Side-chain swaps in an antibody Fv against a Citrobacter PmrD protein

The target was a signal transduction protein PmrD domain-containing protein from Citrobacter: MEWHVKKSCCLKKTGKIYIVICDSGGSLKMLAEAQTSERVNVGDLLSPLKDALYCINLDTSRVIKIIDARQYHCDDWQRLLHLSEGK

The starting Fv, numbered sequentially along each chain (H: heavy, L: light, target residues unprefixed), was: VH: EVQLVESGGGLVQPGGSLRLSCAASGFTLSDFAMNWVRQAPGKGLEWVGEIYKKGTLSTTHYAESVKGRFTISRDDSKNSLYLQMNSLKTEDTAVYYCARLHPNPFTSNREEYREDPWGQGTTVTVSS VL: DIVMTQTPLSLSVTPGQPASISCKSSQSLTNSNGYSFLNWVLQKPGQSPQRLIYEASNRASGVPDRFSGSGSGTDFTLKISRVEAEDVGVYYCMQALRPITFGQGTKLEIK

A model of the two together, with the target as the first chain:
């Protein structure tokens, strides 16, 4: 399943990366915790590899792992933004 | 064996309060998103709310019909889920179920077959 | 919220005959790779609900192969190839994308 990154933030205190991802049709929106050494930008395409691994923008050397995912709620994202600002 | 058992239902007057409990056995409740679903007499299923698994964002979400009146919580030491119901109305009369309902599209593990239990339900009656 | 609409709301079937239940959603439940976040739940008389079909077409453990799910996008169907007496109950479709919502239910009875 391919995903488009709609939002991204990093919690500076823990280094955890959170992304809002949407399928190509735009009807399925998820909030995910991710693990990667790569910069993740809005507009990036995540294409499946294996075992919850994805490559970024069809570049198999840029890998991201989806650790956990849930249904998107805007309140959850606002709370993450608050936490990312050190609050 | 994975099991959920609800309790705490009863008869209450409009405007009253009631607290439902859901005891989990066979799994660690805080590792999963948990849900409350209700069914009014002779009616269909209505989602009430959820609490997400323990972690950075252990958040709750509610159906509009109960938002501001109902609160979902859990107690990890008792492996139990709770539904606090305040300002009860006659339309809150229902059987209340706790359930584990979320598929995970990112895992190849198919353990969800054993991990989507519903409880047997507890009855709440709100009448004068 | 995603509105789920079931038809028919009641179904009376002679044992051994097929049955079909339709579920329509107000928004697509299917992603670009063809995965559908639609479940079917059965509530037998006097019992709590239990999952019958997940991801539109996959049978839950212990569900007989006479049950099949199909569909994509906004249109989904549950079929029973040969109805048996034990199949009586209320069938609900359920979407798992947004705040969970259920269809109105379809009561299956034996004629």
């Amino acid at each position: 399943m391919e995903w488009h990154v709609k939002k991204s933030c990093c919690l500076k205190k823990t280094g955890k990366i959170y992304i809002v991802i949407c399928d190509s049709g735009g009807s399925l929106k998820m909030l995910a915790e991710a693990q990667t050494s790569e910069r993740v930008n809005v507009g990036d395409l995540l294409s499946p590899l294996k075992d919850a691994l994805y490559c970024i923008n069809l570049d198999t050397s840029r890998v991201i792992k989806i650790i956990d995912a849930r249904q998107y709620h805007c309140d959850d994202w606002q709370r993450l933004l608050h936490l990312s600002e050190g609050k | 064996e994975v099991q959920l058992v609800e309790s705490g239902g009863g008869l209450v007057q409009p405007g009253g309060s009631l607290r439902l409990s859901c005891a989990a056995s066979g799994f660690t409740l805080s590792d999963f998103a948990m849900n409350w679903v209700r069914q009014a007499p002779g009616k269909g299923l209505e989602w009430v709310g959820e609490i997400y698994k323990k972690g950075t964002l252990s958040t709750t979400h509610y159906a509009e019909s109960v938002k501001g009146r109902f609160t979902i919580s859990r107690d990890d030491s008792k492996n139990s889920l709770y539904l606090q119901m305040n300002s009860l109305k006659t339309e809150d009369t229902a059987v209340y179920y706790c359930a584990r309902l979320h598929p995970n599209p990112f895992t190849s593990n198919r353990e969800e077959y054993r991990e989507d239990p519903w409880g047997q339900g507890t009855t709440v009656t709100v009448s004068s | 919220d995603i509105v789920m609409t079931q038809t028919p709301l009641s179904l009376s079937v002679t044992p051994g005959q097929p049955a079909s239940i339709s579920c329509k959603s107000s928004q697509s439940l299917t992603n670009s790779n063809g995965y559908s976040f639609l479940n079917w739940v059965l509530q037998k008389p006097g019992q709590s609900p239990q999952r019958l079909i997940y991801e539109a077409s996959n049978r839950a453990s212990g569900v007989p192969d006479r049950f099949s799910g199909s569909g994509s996008g906004t249109d989904f169907t549950l079929k029973i190839s040969r109805v048996e007496a034990e199949d009586v109950g209320v069938y609900y479709c359920m979407q798992a994308l947004r705040p969970i919502t259920f269809g109105q239910g379809t009561k299956l009875e034996i004629k």

All structures and binding outcomes here were predicted by computation, and none was measured.

1. The first design carried H:K53G/H:P105Y/H:F106I. H:Lys53 had formed a salt bridge with Asp68, H:Pro105 had no stable partner, and H:Phe106 had rested against Trp3, Ile66 and Ala69. With these swaps present, the binder's hold was predicted to loosen, so the start remained the baseline. No reliable pose emerged, but losing the charge pair and the phenyl ring may have contributed.

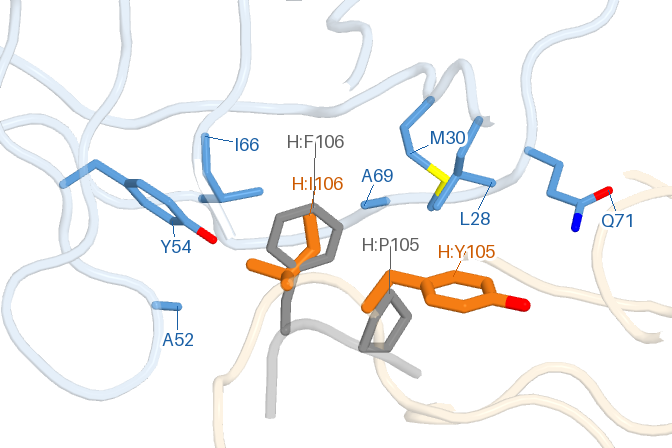
H:F106I and H:P105Y near target Met30, Tyr54, Ile66 and Ala69, with old side chains gray, new ones orange and target residues blue. Throughout, dashed lines are the polar contacts of just the one model drawn; the text counts only contacts that most of the models share.

2. H:F106I/L:N31W/L:N33I replaced the same phenylalanine, along with L:Asn31, which had grazed Met1 and Leu28, and L:Asn33, which had leaned on Met1. The computed verdict was steady binding, and the baseline stayed. The pose was too uncertain to show whether gains had offset losses.

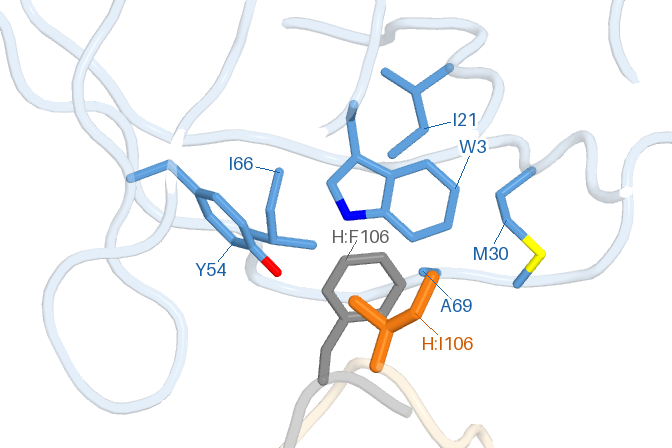
H:F106I among target Trp3, Ile21, Met30 and Ile66.

3. L:R98L changed an arginine that had made a backbone hydrogen bond to Gln71. When assessed, this design outperformed the baseline in predicted binding and replaced it. L:Leu98 kept the bond and packed against His73, while H:Leu57 shifted from Arg79 and Leu80 toward Tyr18 and Leu31. A compact nonpolar side chain probably suited the neighborhood of Arg70 and His73 better than a long, positive one.

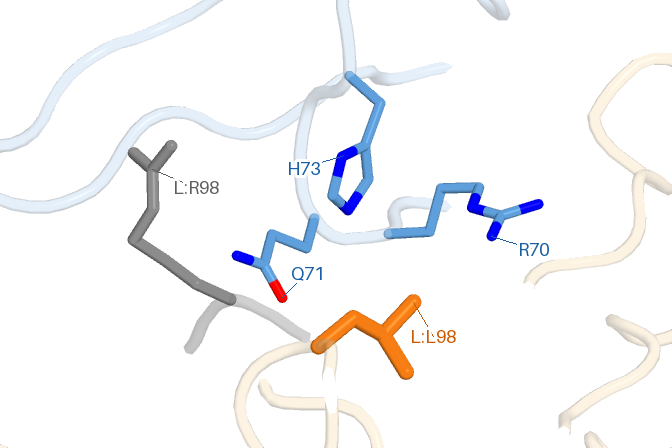
L:R98L beside target Arg70, Gln71 and His73.

4. Next came H:L57V/H:F106I/L:L98Q. H:Leu57 had contacted Tyr18, Leu31, Asp68 and Arg70; H:Phe106 had met Trp3, Met30 and Ala69; and L:Leu98 had engaged Gln71 and His73. Introduced together, the swaps compromised the modelled affinity and were dropped. Reduced nonpolar contact was a plausible cause, though the new contacts could not be placed.

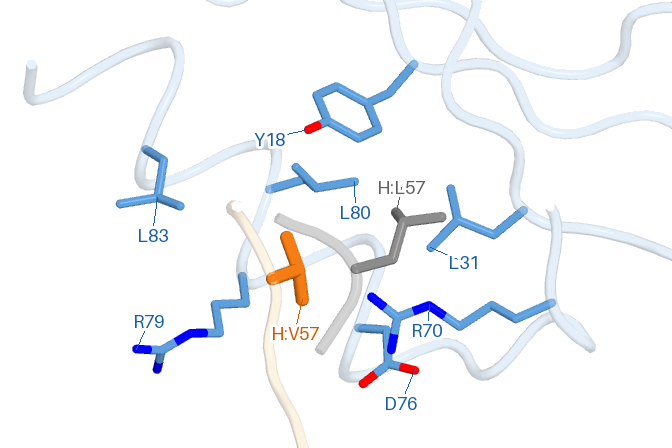
H:L57V near target Tyr18, Leu31, Arg70 and Leu80.

5. H:Y52A/H:L57E/L:S32N altered H:Leu57 again, together with H:Tyr52, which had hydrogen-bonded to Asp68 and the Ala69 backbone while lying against Arg70, and L:Ser32, whose backbone had bonded to Asp23. The thing to know is that this set greatly weakened the predicted interaction, and it was discarded. The pose was unresolved, but removing the tyrosine and putting an acid near Asp68 could both have hurt.

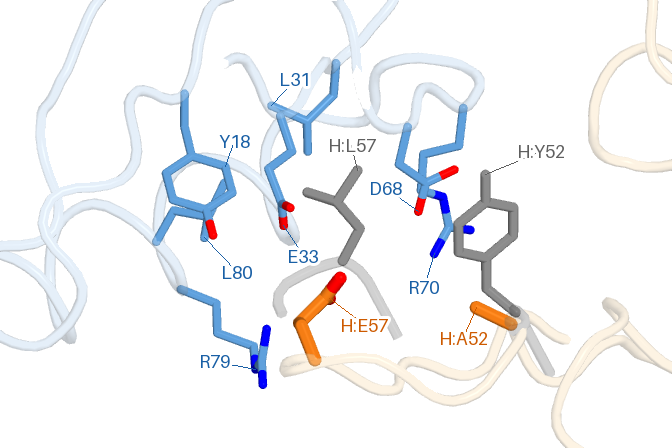
H:L57E and H:Y52A laid onto the earlier design's pose, near target Tyr18, Glu33, Asp68 and Arg70.

6. H:L57A/L:N33R/L:L98Y replaced the residues lying against Tyr18 and Leu31, Met1, and His73, respectively. On a quick pass, the set seemed to hurt predicted binding badly, and the baseline stood. Alanine may have left a gap beside Tyr18, but there was no dependable pose to separate the effects.

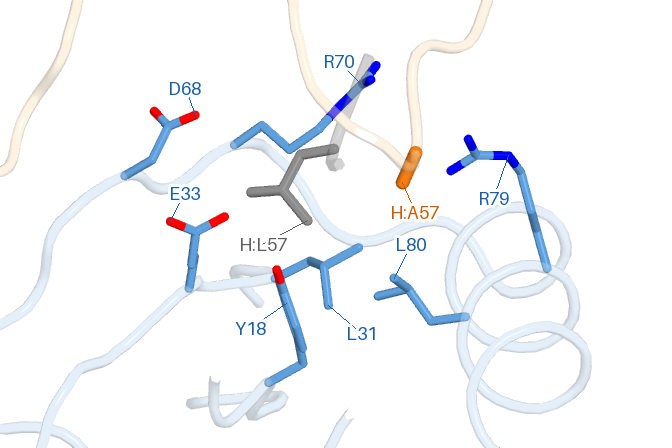
H:L57A overlaid on the earlier design's pose, with target Tyr18, Leu31 and Arg70.

7. In H:S58E/L:N31F/L:L97I, the outgoing H:Ser58 had skimmed Arg70 and Arg79, L:Asn31 had touched Leu28, and L:Leu97 had touched Gln71. Provided all three swaps were present, the hold was expected to tighten, and this design became the baseline. L:Phe31 spread across Met1, Trp3, Asp23, Leu28 and Met30, L:Ile97 met Leu28, and H:Glu58 stayed peripheral. Covering that largely hydrophobic patch was a likely benefit, although no swap was tested alone.

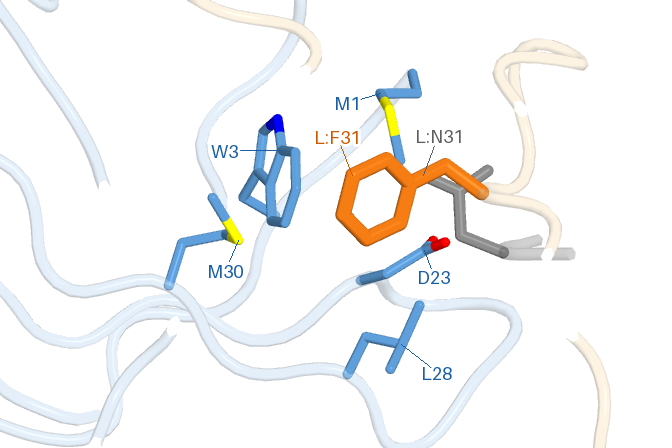
L:N31F with target Met1, Trp3, Asp23, Leu28 and Met30.

8. H:N109R/L:F31N/L:N33K removed that ring, changed L:Asn33 beside Met1, and replaced H:Asn109, which had no lasting contact. The verdict on modelled binding was much worse, so the baseline stayed. L:Asn31 reached only Leu28, L:Lys33 still met Met1, and H:Arg109 found no partner. A salt bridge from H:Glu50 to Arg70 also disappeared. Uncovering the patch probably mattered, though the added charges might have too.

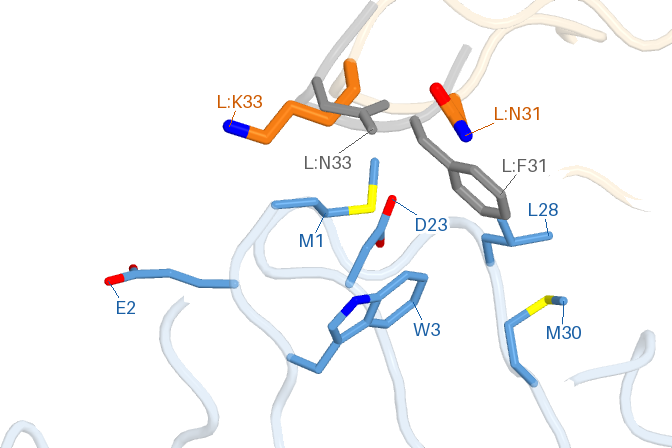
L:F31N and L:N33K near target Met1, Trp3, Leu28 and Met30.

9. H:Y52G/L:I97L/L:I100L changed the tyrosine engaging Asp68, Ala69 and Arg70, the isoleucine on Leu28, and L:Ile100, which lacked a regular partner. On assessment, the design underperformed the baseline in predicted binding and was set aside. H:Gly52 scarcely reached Arg70, L:Leu97 returned to Gln71, and L:Leu100 remained unengaged. H:Lys53 also lost its salt bridge, suggesting that the tyrosine helped organize the contacts around Asp68.

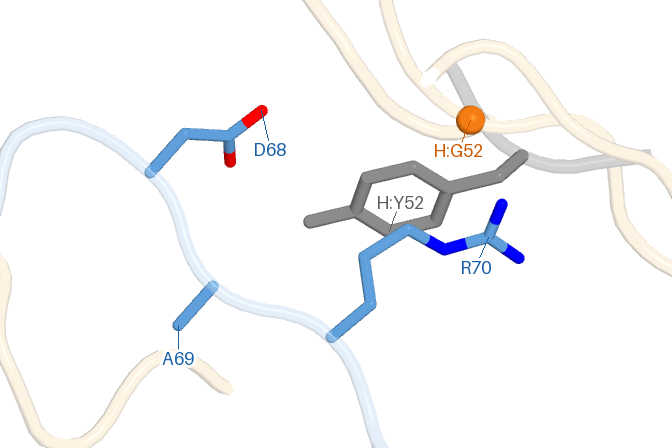
H:Y52G beside target Asp68, Ala69 and Arg70.

10. H:Y52V/H:F106Y/L:S32K replaced that tyrosine, the serine bonded to Asp23, and H:Phe106, by then nestled among Trp3, Ile21, Met30, Tyr54, Ile66 and Ala69. Once introduced, these swaps severely compromised the computed affinity and were not kept. No trustworthy pose resulted. Lost hydrogen bonds and a hydroxyl in a mostly nonpolar pocket were possible causes.

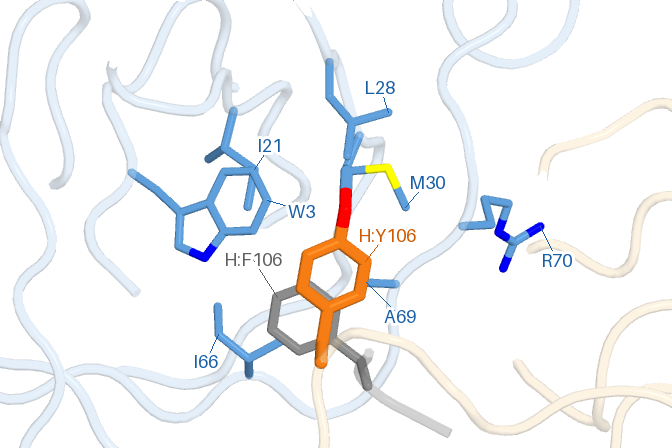
H:F106Y among target Trp3, Ile21, Met30 and Ile66.

11. H:E58D shortened a glutamate that had only brushed Arg70 and Arg79. The point to note is that it weakened the predicted interaction, so H:Glu58 stayed. H:Asp58 brushed Arg70, and neighboring H:Leu57 lost contact with Asp68. These small changes did not clearly explain the result.

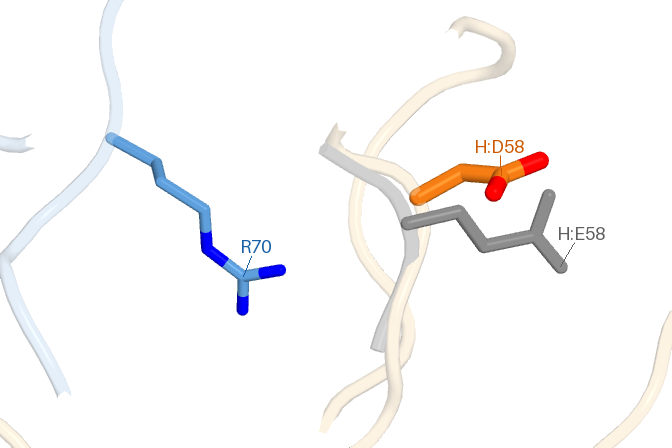
H:E58D beside target Arg70.

12. H:N104I replaced an asparagine that had lain against Met30 and hydrogen-bonded to the Ala69 backbone. At a glance, it seemed to hurt modelled binding, and it was dropped. H:Ile104 touched Met30 and Arg70 but lacked the bond, while the H:Glu50 bridge to Arg70 broke and H:Leu57 left Tyr18 and Leu31. Nonpolar contact apparently could not replace a well-placed amide.

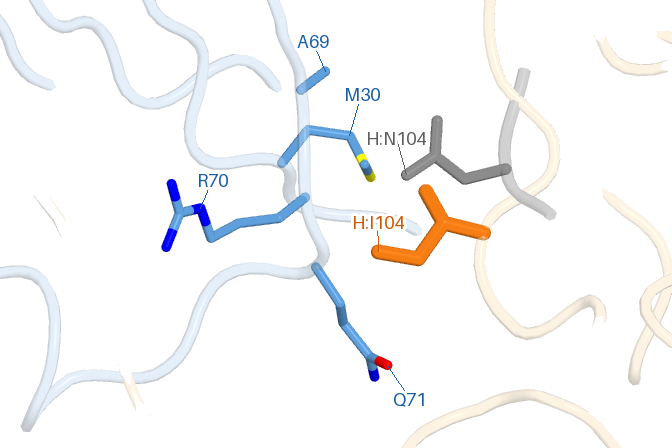
H:N104I near target Met30, Ala69 and Arg70.

13. H:K53D reversed the charge of the lysine paired with Asp68. With this swap present, the hold was predicted to loosen sharply, and the baseline stood. H:Asp53 sat close to Asp68, H:Tyr52 lost its hydrogen bonds, and H:Glu50 lost its bridge. Repulsion between the acids probably disrupted the surrounding polar network.

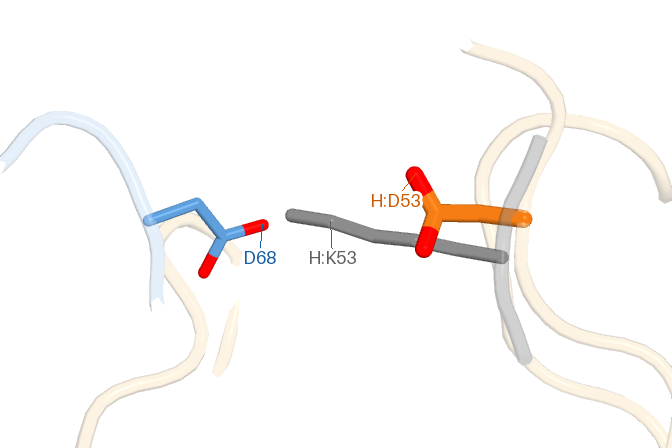
H:K53D beside target Asp68.

14. L:F31L/L:S32N/L:F37I changed the ring over the Trp3 patch, the serine bonded to Asp23, and L:Phe37, which had no consistent contact. The computed verdict was far worse binding, and the set was rejected. L:Leu31 retained only Met1 and Leu28, L:Asn32 traded Asp23 for Met1 and a bond to Ser24, and L:Ile37 reached Leu28. Thinner coverage and the loss of the Asp23 bonds likely outweighed the new contacts.

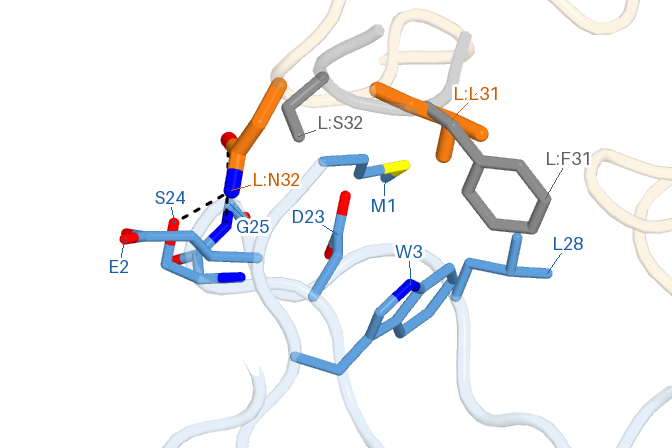
L:F31L and L:S32N near target Met1, Trp3, Asp23, Ser24 and Leu28.

15. H:E58S/H:S108R/L:F37Q involved the glutamate at the edge of Arg70 and Arg79, plus two residues without stable target contacts. Assessed as a set, it outperformed the baseline in predicted binding and was carried forward. H:Ser58 grazed Arg70, H:Arg108 grazed Ala52, and L:Gln37 had no steady partner. Elsewhere, L:Ser32 gained contact with Gly25 and H:His61 lost a bond to Arg70. The contacts offered no clear reason for the gain.

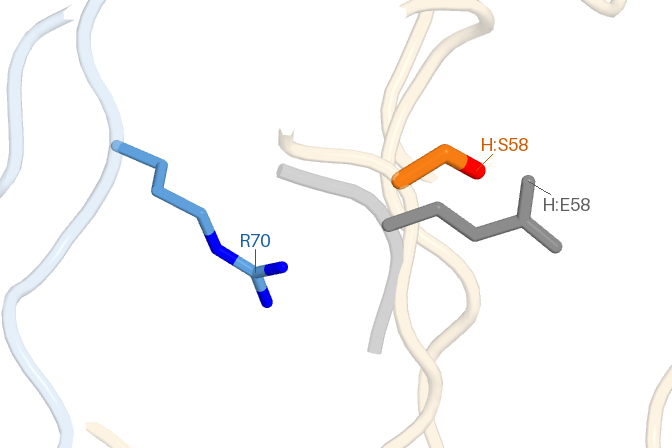
H:E58S next to target Arg70.

16. H:L57V/L:F31L/L:A96V shrank the leucine on Tyr18, Leu31, Asp68 and Arg70 and the ring on the Trp3 patch, and enlarged L:Ala96, which had hardly reached Gln71. Introduced into the binder, the swaps lowered the expected affinity and were dropped. H:Val57 kept its backbone bond to Arg70 but packed only against Tyr18, and L:Leu31 again met just Met1 and Leu28. A new backbone bond from L:Val96 to Gln71 apparently did not compensate.

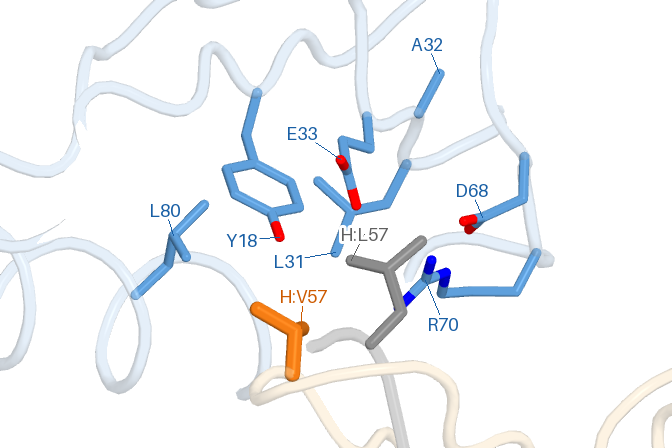
H:L57V with target Tyr18, Leu31, Asp68 and Arg70.

17. H:L57Y put a larger, aromatic residue in place of that same leucine. The thing to know is that it weakened the modelled interaction, so leucine stayed. H:Tyr57 kept Tyr18 and the backbone bond to Arg70 and reached Leu80, but no longer packed against Leu31, Asp68 or Arg70. Shape probably mattered more here than bulk.

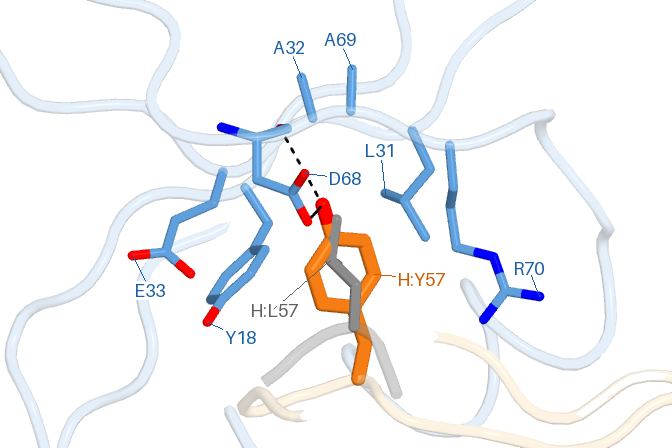
H:L57Y near target Tyr18, Leu31, Asp68 and Arg70.

Design 15 was the best overall, differing from the start by H:S108R/L:N31F/L:F37Q/L:L97I/L:R98L. Its predicted binding was far better than the start's, and its interface was modelled with moderate confidence.

Its sequence was: VH: EVQLVESGGGLVQPGGSLRLSCAASGFTLSDFAMNWVRQAPGKGLEWVGEIYKKGTLSTTHYAESVKGRFTISRDDSKNSLYLQMNSLKTEDTAVYYCARLHPNPFTRNREEYREDPWGQGTTVTVSS VL: DIVMTQTPLSLSVTPGQPASISCKSSQSLTFSNGYSQLNWVLQKPGQSPQRLIYEASNRASGVPDRFSGSGSGTDFTLKISRVEAEDVGVYYCMQAILPITFGQGTKLEIK

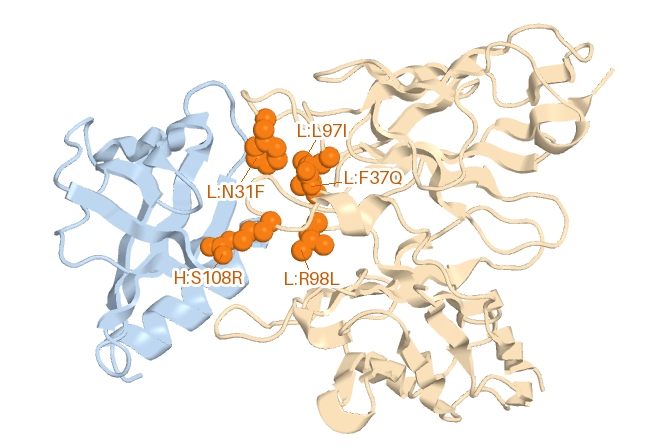
The whole final complex, with the target pale blue, the binder pale orange and side chains that differ from the start as orange spheres.

The predictions favored a polar network around target Asp68 and Ala69: a positive charge at H:53, a tyrosine at H:52 and an asparagine at H:104. Beside it they favored leucine at H:57, against Tyr18 and Leu31, and leucine over arginine at L:98, against Gln71. H:Thr59 and H:His61 also bonded to Asp76 but were never varied.

On the hydrophobic surface around Trp3 and Met30, the predictions favored phenylalanines at L:31 and H:106, with serine at L:32 bonding to Asp23, although that evidence came from combined swaps. They argued against an acid facing Asp68, nonpolar replacements for the side chains bonded to Ala69, smaller residues at L:31, and either trimming or enlarging H:Leu57.